Client: What is the target, and where does the antibody sit?

Consultant: It is the glycine cleavage system H protein. The site is its largely helical C-terminal stretch, plus a few residues near the N-terminus. All structures and outcomes here are computed predictions, not measurements.

Client: The target sequence is: MAKAITELIFRDDLFYSDKHTWAKIEGEFVKIGITDFAQDQLGEILFVELPAVGDTYKKNDTFGQAESAKSVSQLYMPLSGSIVEINNLIEDSAEYVNEEPYDKGWMIVVEYSDSDEIEGLLSKLEYRQQIIAVSA

The starting antibody Fv is: VH: EVQLVQSGAEVKKPGSSVKVSCKASGGIFSNYAFSWVRQAPGQGLEWMGVIQPLFDDTNYAQKFQGRVTITADESTSTAYMELSSLRSEDTAVYYCARHSEDYESIAYWGQGTLVTVSS VL: NFMLTQPHSVSESPGKTVTISCTRSSGPIGIRKVQWYQQRPGSAPTTVIYENNKRFSGVPDRFSGSIDSSSNSASLTISGLKTEDEADYYCQSLDKILNVLVFGGGTKLTVL

Co-folded model of the target and the binder:
């Protein structure tokens, strides 16, 4: 059952994409996962396919996919850059993406290549407004 | 028809507070963000802050942090802006503004409320 | 944390074309969408252009918006100027880092 929009969790220290990824900027690196909205829409996640360390992507490239009982969803890069770390925990325990999407459910760490792209991401307020619009 | 109807003009003394209302119609109130923007005589537009009523979540311009409080009442479809510790330079027309669905723009403006602060 | 700079005033004759510039101080102009508002004397602002170049409902097609990456600016162009176009014009973009709406300083258009 989908959560009511007011039950969804959003964090102030994150930026968001219109593809329902979150990004935590830490210096030259960004940690990335999917939002509480995205995991709720997908339902129980059975499998997550992640890229290899060293792979390079442009903003909006597919970096992986998540499989649930309902569907397979592509995962999109919120920023251009190189993969420097992947979360091996969720490859073995995909339920952490549902249970702790912002914590144990993180997916990749990227060394981003274009700092101007950060401004193109959504704030918490912008992302919530987008969720209100698509849920209406 | 989208309308934002603001409360009437006010004359205030320095050191007091003012609370301006903005009643919205035309759409579901909690689906939109609302900003307050002021304009001193002969000056440009100055953004003060925003509320996202569904979450009761606000963000204020640094200049007004600590003096401005923006609230909303979904049951009456009304946003409020309260500015405290008024000074003569706070004399301005105060506008409420409803954001577009993507948040980035203002789609509709209220008629404005003149607040005059005189000693 | 950027500023939007507009000329203080512009003037042009009825029937002619005017362009009002809006220059962004840091970061690319196109990274966030640019809006334009019209404010006639004594009136509240109204929305003219959103998303760089889209006209708001009821706005005549003689109003247009554009982005120029080389000068890092947005422009509002008004062709076939009418005396009713005499107003103050403000550009605006969102500063995502501060999560604030940034307005340009405004341009007074005089139609002579």
């Amino acid at each position: 059952m989908a959560k009511a929009i007011t039950e969804l969790i959003f964090r102030d220290d994150l930026f968001y994409s219109d593809k329902h990824t979150w990004a935590k900027i830490e210096g030259e690196f960004v940690k990335i996962g999917i939002t509480d909205f995205a995991q709720d829409q997908l339902g129980e996640i059975l499998f997550v396919e992640l890229p290899a360390v060293g792979d390079t992507y442009k903003k909006n490239d597919t970096f992986g996919q998540a499989e649930s009982a309902k569907s397979v969803s592509q995962l999109y890069m919120p920023l251009s850059g190189s993969i420097v770390e992947i979360n091996n925990l969720i490859e073995d325990s995909a339920e952490y993406v549902n249970e702790e999407p912002y914590d144990k459910g993180w997916m990749i760490v990227v060394e981003y290549s274009d700092s101007d792209e950060i401004e193109g991401l959504l704030s918490k307020l912008e992302y919530r407004q987008q969720i209100i619009a698509v849920s209406a | 028809e989208v309308q934002l109807v603001q409360s009437g003009a006010e004359v205030k003394k320095p050191g007091s507070s003012v609370k301006v209302s903005c009643k919205a119609s035309g759409g579901i109130f909690s689906n939109y963000a609302f900003s307050w923007v002021r304009q001193a005589p002969g000056q440009g537009l100055e953004w003060m802050g925003v509320i996202q009523p569904l979450f009761d979540d606000t963000n204020y311009a640094q200049k007004f942090q600590g003096r401005v409080t923006i609230t909303a009442d979904e049951s009456t479809s009304t946003a409020y802006m309260e500015l405290s510790s008024l000074r003569s330079e706070d004399t301005a027309v105060y506008y409420c503004a409803r954001h577009s669905e993507d948040y980035e723009s203002i789609a509709y403006w209220g008629q404005g409320t003149l607040v005059t602060v005189s000693s | 944390n950027f500023m939007l700079t507009q000329p203080h005033s512009v003037s042009e004759s009825p029937g002619k074309t005017v362009t009002i510039s809006c220059t962004r101080s840091s970061g690319p102009i196109g990274i966030r969408k640019v809006q334009w508002y019209q404010q006639r004397p004594g009136s509240a602002p109204t929305t003219v252009i959103y998303e760089n170049n889209k006209r708001f409902s009821g706005v005549p097609d003689r109003f247009s918006g554009s982005i120029d990456s080389s000068s890092n600016s947005a422009s509002l162009t008004i062709s076939g100027l009418k005396t009713e176009d005499e107003a103050d014009y403000y550009c605006q973009s969102l500063d995502k880092i501060l999560n604030v709406l940034v307005f340009g300083g405004g341009t007074k258009l005089t139609v002579l």

Numbering runs sequentially along each chain, and residues without a chain label are the target's. What does heavy-chain A33N do?

Consultant: This CDR-H1 alanine only grazes Gln129. With asparagine the modelled interface improves, and the variant becomes the current lead. The new amide hydrogen-bonds to Gln129, which probably explains the gain, although heavy-chain Gln52 gives up its own bond to that residue.

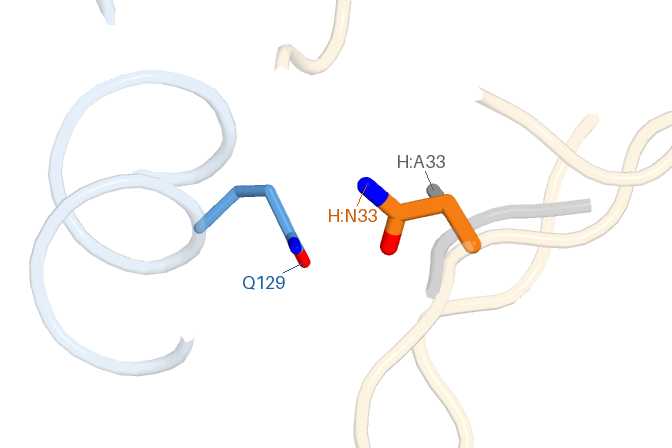
Heavy-chain A33N beside Gln129, with the old side chain gray, the new one orange and target residues blue. Each close-up shows one of several predicted models, with close polar atoms joined by dashes; the text counts only contacts that most of the models share.

Client: What about heavy-chain Q52L with D57Y?

Consultant: In CDR-H2, the glutamine hydrogen-bonds to Arg128 and the Leu125 backbone, while the aspartate forms salt bridges with Lys124 and Arg128. The variant scores far below the current lead. It has no reliable placement, perhaps because both sets of polar contacts are disrupted.

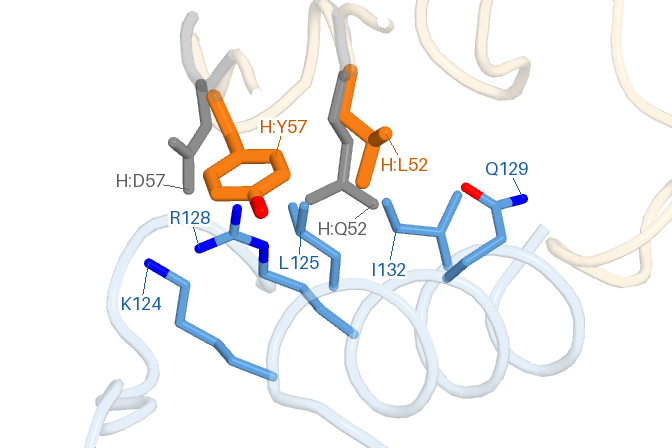
Heavy-chain Q52L and D57Y, overlaid on the earlier pose, near Lys124, Leu125 and Arg128.

Client: And light-chain P28S with K96F?

Consultant: The CDR-L1 proline rests against Asp116. The CDR-L3 lysine touches Phe15, Glu119 and Leu121 and hydrogen-bonds to the Ile118 backbone. This pair comes out ahead in the prediction and is kept. Serine makes no lasting contact, while phenylalanine lies against all the lysine's partners. That largely hydrophobic packing may help, but neither substitution can be credited alone.

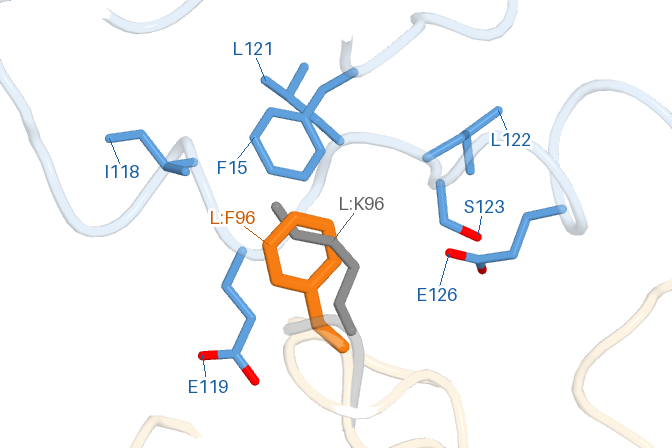
Light-chain K96F among Phe15, Ile118, Glu119 and Leu121.

Client: How does light-chain N99D fare?

Consultant: This CDR-L3 asparagine hydrogen-bonds to Ser123. The variant scores about level with the current lead and is not kept. Aspartate preserves the bond but puts negative charge near Glu126, possibly cancelling any benefit.

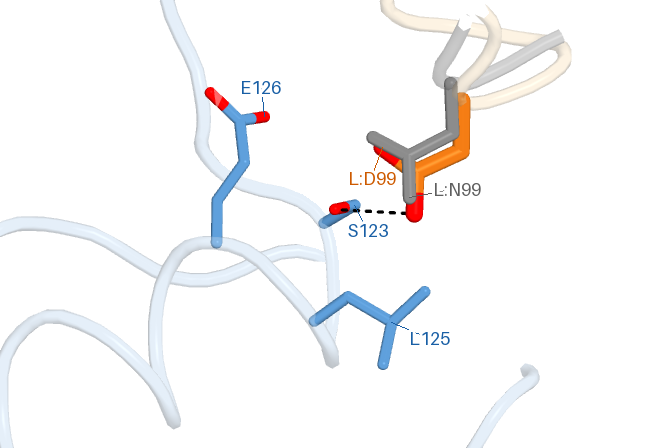
Light-chain N99D near Ser123 and Glu126.

Client: What happens with heavy-chain Q52M and F55Q?

Consultant: The glutamine bonds to Leu125 and Arg128, and the CDR-H2 phenylalanine nestles against Ile5, Thr6, Arg128 and Ile132. The modelled interface deteriorates sharply, with no dependable pose. Losing hydrogen bonds and aromatic packing together is a plausible cause.

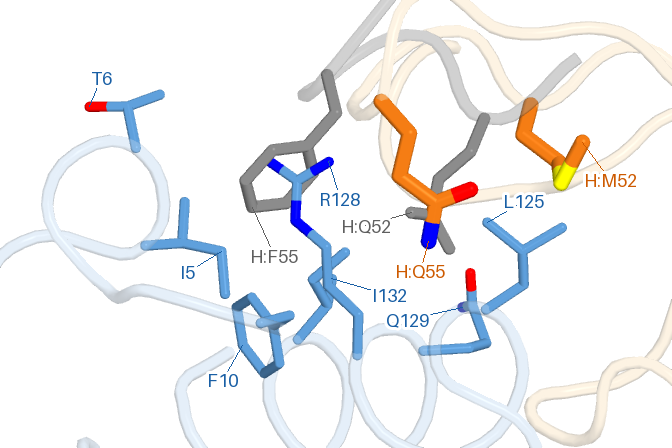
Heavy-chain Q52M and F55Q with Ile5, Leu125, Arg128 and Ile132.

Client: And heavy-chain Q52W with light-chain N99T?

Consultant: These replace the same glutamine and the asparagine that bonds to Ser123. The variant falls far behind in the prediction. Its placement is too uncertain to read contacts from; tryptophan may be too bulky, but threonine could also contribute.

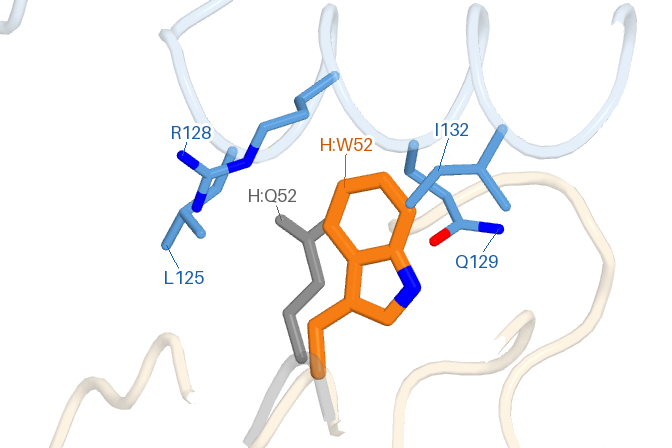
Heavy-chain Q52W, overlaid on the earlier pose, near Leu125 and Arg128.

Client: What does light-chain F96N do?

Consultant: The phenylalanine lies against Phe15, Ile118, Glu119 and Leu121. Asparagine scores above it and joins the current lead. Its amide hydrogen-bonds to the backbones of Ile118, Glu119 and Leu121, suggesting that this helix end is better served by a small polar partner than by a ring.

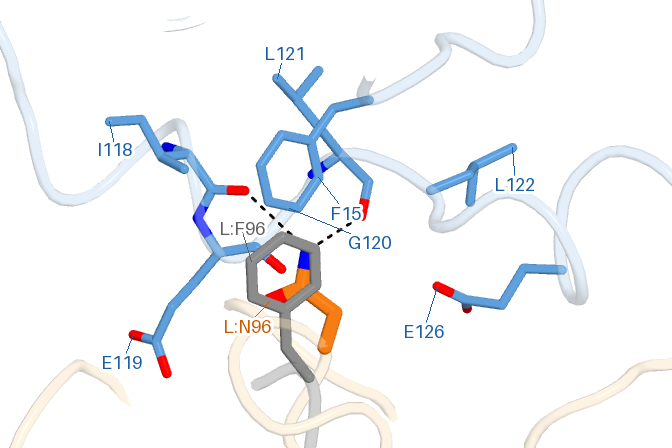
Light-chain F96N beside Phe15, Ile118, Glu119 and Leu121.

Client: How about light-chain R32L?

Consultant: This CDR-L1 arginine bonds to the Glu119 and Leu121 backbones and forms a salt bridge with Glu126. The modelled interface deteriorates. Leucine finds no stable contact, presumably for lack of reach and charge, and light-chain Asn96 loses its bond to Ile118.

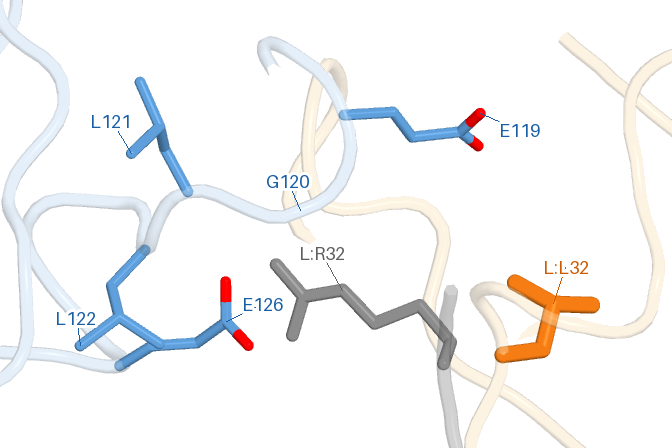
Light-chain R32L near Glu119, Leu121 and Glu126.

Client: And heavy-chain D57Y by itself?

Consultant: The aspartate pairs with Lys124 and Arg128, though it also lies near Asp12. Tyrosine comes out far behind in the prediction. It touches Leu125, but the salt bridges vanish, as do the hydrogen bonds of heavy-chain Gln52. The negative charge seems to help hold this loop on the target.

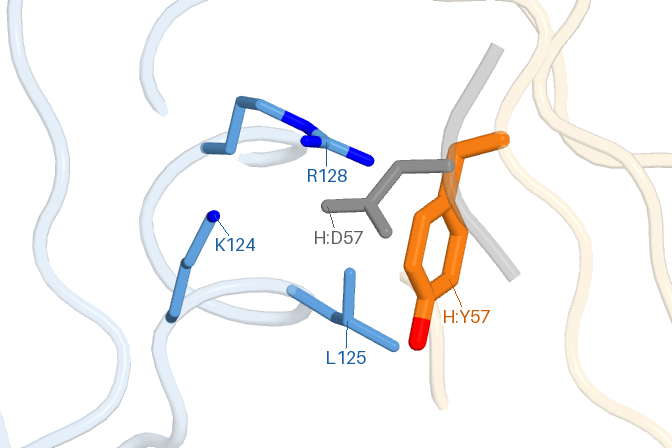
Heavy-chain D57Y with Lys124, Leu125 and Arg128.

Client: What about heavy-chain Q52E?

Consultant: The glutamine bonds to Arg128 and the Leu125 backbone and also touches Ile132. The variant scores below the current lead. Glutamate gains a salt bridge with Arg128 but loses the backbone bond, probably because a carboxylate cannot donate a hydrogen bond as an amide does.

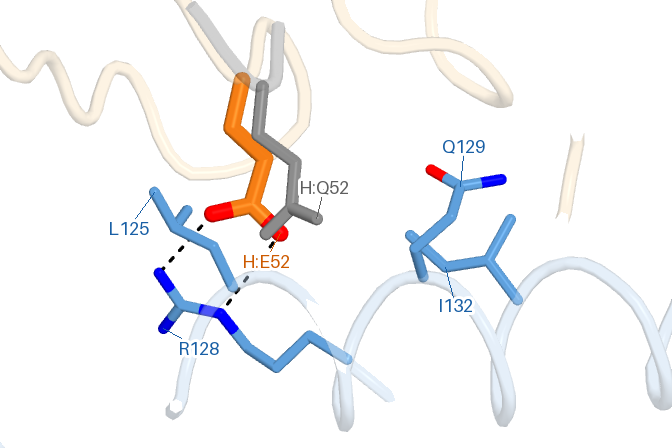
Heavy-chain Q52E beside Leu125, Arg128 and Ile132.

Client: How do heavy-chain L54Y and light-chain R32S fare together?

Consultant: The CDR-H2 leucine touches Thr6 and Ile132, and the arginine holds Glu119, Leu121 and Glu126. The modelled interface deteriorates badly. Tyrosine keeps the leucine's partners and adds Ile5, whereas serine has no steady partner. Given light-chain R32L, the missing arginine likely contributes, but tyrosine's share is unknown.

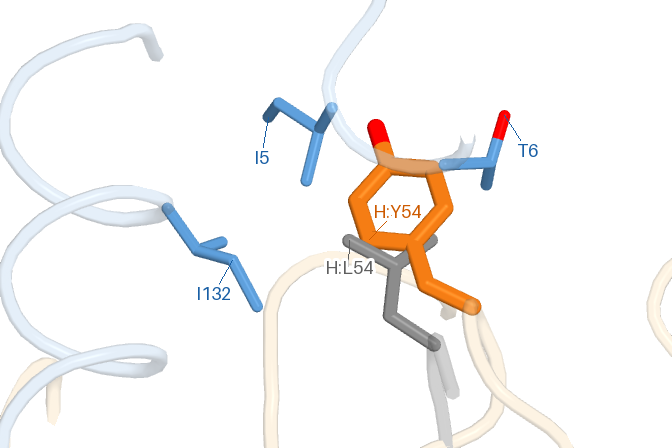
Heavy-chain L54Y near Ile5, Thr6 and Ile132.

Client: And heavy-chain D57G with D102E?

Consultant: The first aspartate bridges Lys124 and Arg128; the second, in CDR-H3, only brushes Gln129. The pair scores far below the current lead. No trustworthy pose emerges, so blaming the lost salt bridges is an inference.

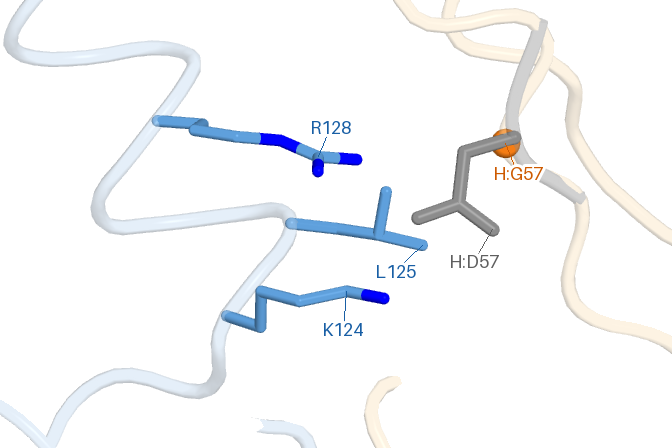
Heavy-chain D57G, overlaid on the earlier pose, near Lys124 and Arg128.

Client: What does heavy-chain D57Q do?

Consultant: It swaps the acid facing Lys124 and Arg128 for a longer, neutral amide. This lands far behind in the prediction, without a settled placement. Polarity alone apparently cannot replace a short, charged side chain.

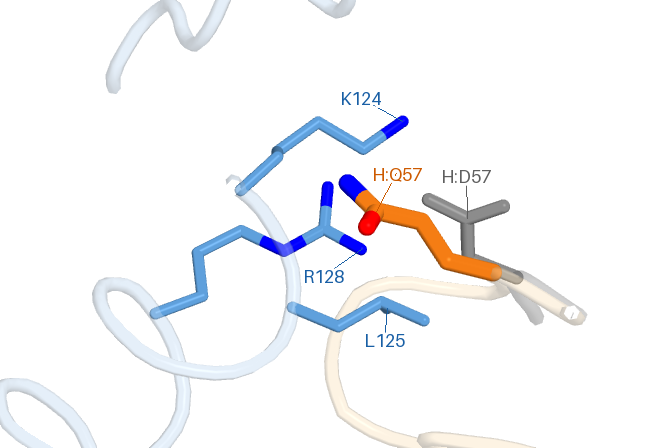
Heavy-chain D57Q, overlaid on the earlier pose, beside Lys124 and Arg128.

Client: How about heavy-chain N33R?

Consultant: The asparagine hydrogen-bonds to Gln129. With arginine the modelled interface deteriorates greatly. It touches Gln129 without bonding, and heavy-chain Gln52 trades its bonds to Leu125 and Arg128 for one to Gln129. The long side chain probably crowds its neighbours.

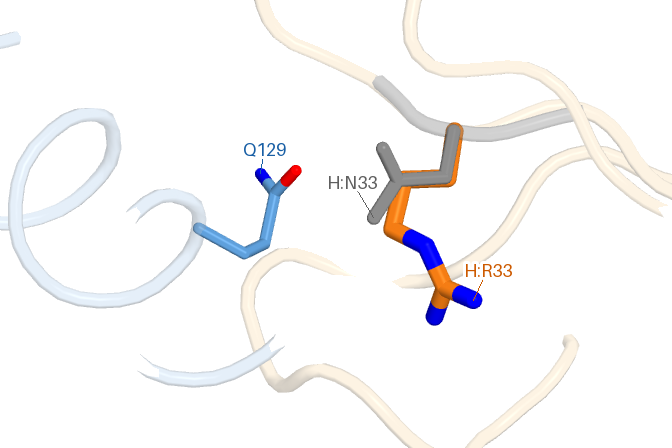
Heavy-chain N33R beside Gln129.

Client: And heavy-chain D57G alone?

Consultant: Besides its salt bridges, the aspartate leans on Leu125 and Arg128. Glycine scores far below it and yields no reliable pose. This substitution is therefore damaging without heavy-chain D102E, consistent with a need for the carboxylate.

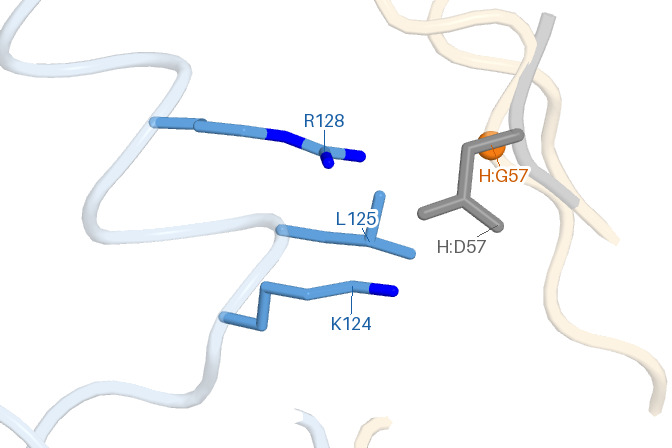
Heavy-chain D57G, overlaid on the earlier pose, with Lys124, Leu125 and Arg128.

Client: What happens with heavy-chain V50Y?

Consultant: This CDR-H2 valine scarcely reaches Leu125. The variant comes out far behind in the prediction. Tyrosine does press against Leu125, but heavy-chain Gln52 loses its hold on that residue and its bond to Arg128, suggesting that the ring displaces a more useful partner.

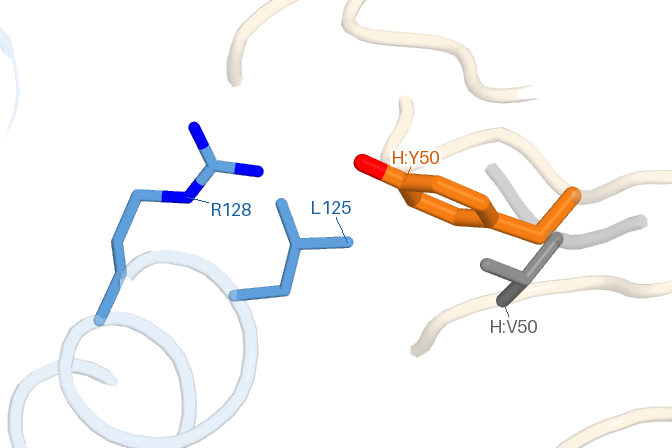
Heavy-chain V50Y near Leu125 and Arg128.

Client: And heavy-chain E101V with light-chain N99D?

Consultant: The CDR-H3 glutamate bonds to Gln129 through its own backbone, and the asparagine bonds to Ser123. The modelled interface improves, and both substitutions are kept. Valine only skims Gln129 and Ala133, while aspartate keeps the Ser123 bond and adds packing there. Light-chain Ile31 gains contact with Asp116 and Gly120, though light-chain Asn96 loses its bond to Glu119. These contacts do not clearly explain the gain. Light-chain N99D alone is neutral in an earlier lead, which hints at the valine or the combination.

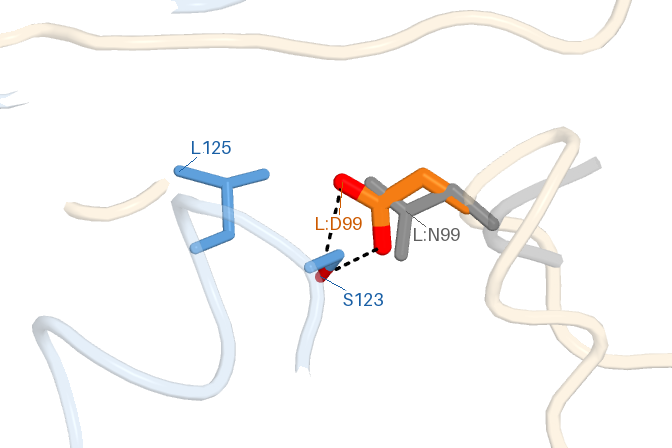
Light-chain N99D beside Ser123 and Leu125.

Client: Which design is best overall?

Consultant: That last variant, which scores far above the start in the prediction. It carries heavy-chain A33N and E101V with light-chain P28S, K96N and N99D.

Its sequence is: VH: EVQLVQSGAEVKKPGSSVKVSCKASGGIFSNYNFSWVRQAPGQGLEWMGVIQPLFDDTNYAQKFQGRVTITADESTSTAYMELSSLRSEDTAVYYCARHSVDYESIAYWGQGTLVTVSS VL: NFMLTQPHSVSESPGKTVTISCTRSSGSIGIRKVQWYQQRPGSAPTTVIYENNKRFSGVPDRFSGSIDSSSNSASLTISGLKTEDEADYYCQSLDNILDVLVFGGGTKLTVL

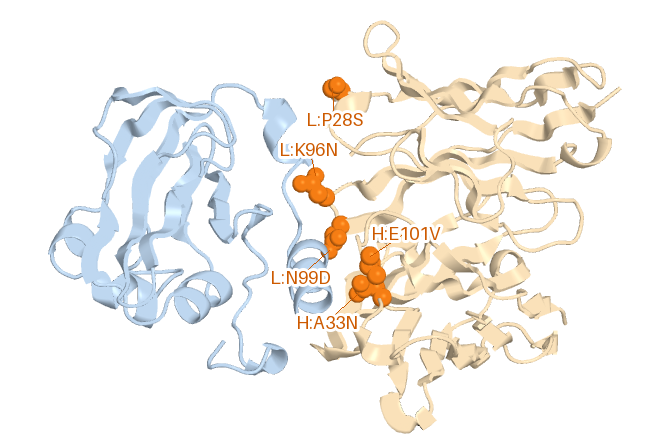
The final complex, with the target pale blue, the binder pale orange and side chains that differ from the start as orange spheres.

Client: What does this target want from a binder?

Consultant: The predictions favor a precise polar fit around Lys124, Leu125 and Arg128. Heavy-chain Asp57 supplies the negative charge, and heavy-chain Gln52 an amide that reaches the backbone; every variant replacing either falls behind. Beside them, heavy-chain Asn33 offers Gln129 a compact amide. Heavy-chain Leu54 and Phe55 cover the hydrophobic patch around Ile5 and Ile132, and heavy-chain Tyr103 lies over Leu125, though none of these three is varied alone.

On the light chain, the predictions favor hydrogen-bond donors for the backbone from Ile118 to Leu121: light-chain Asn96, and light-chain Arg32, which also pairs with Glu126. They disfavor removing the salt bridges or adding bulk at heavy-chain positions 33 and 50, where new packing comes with the loss of neighbouring hydrogen bonds.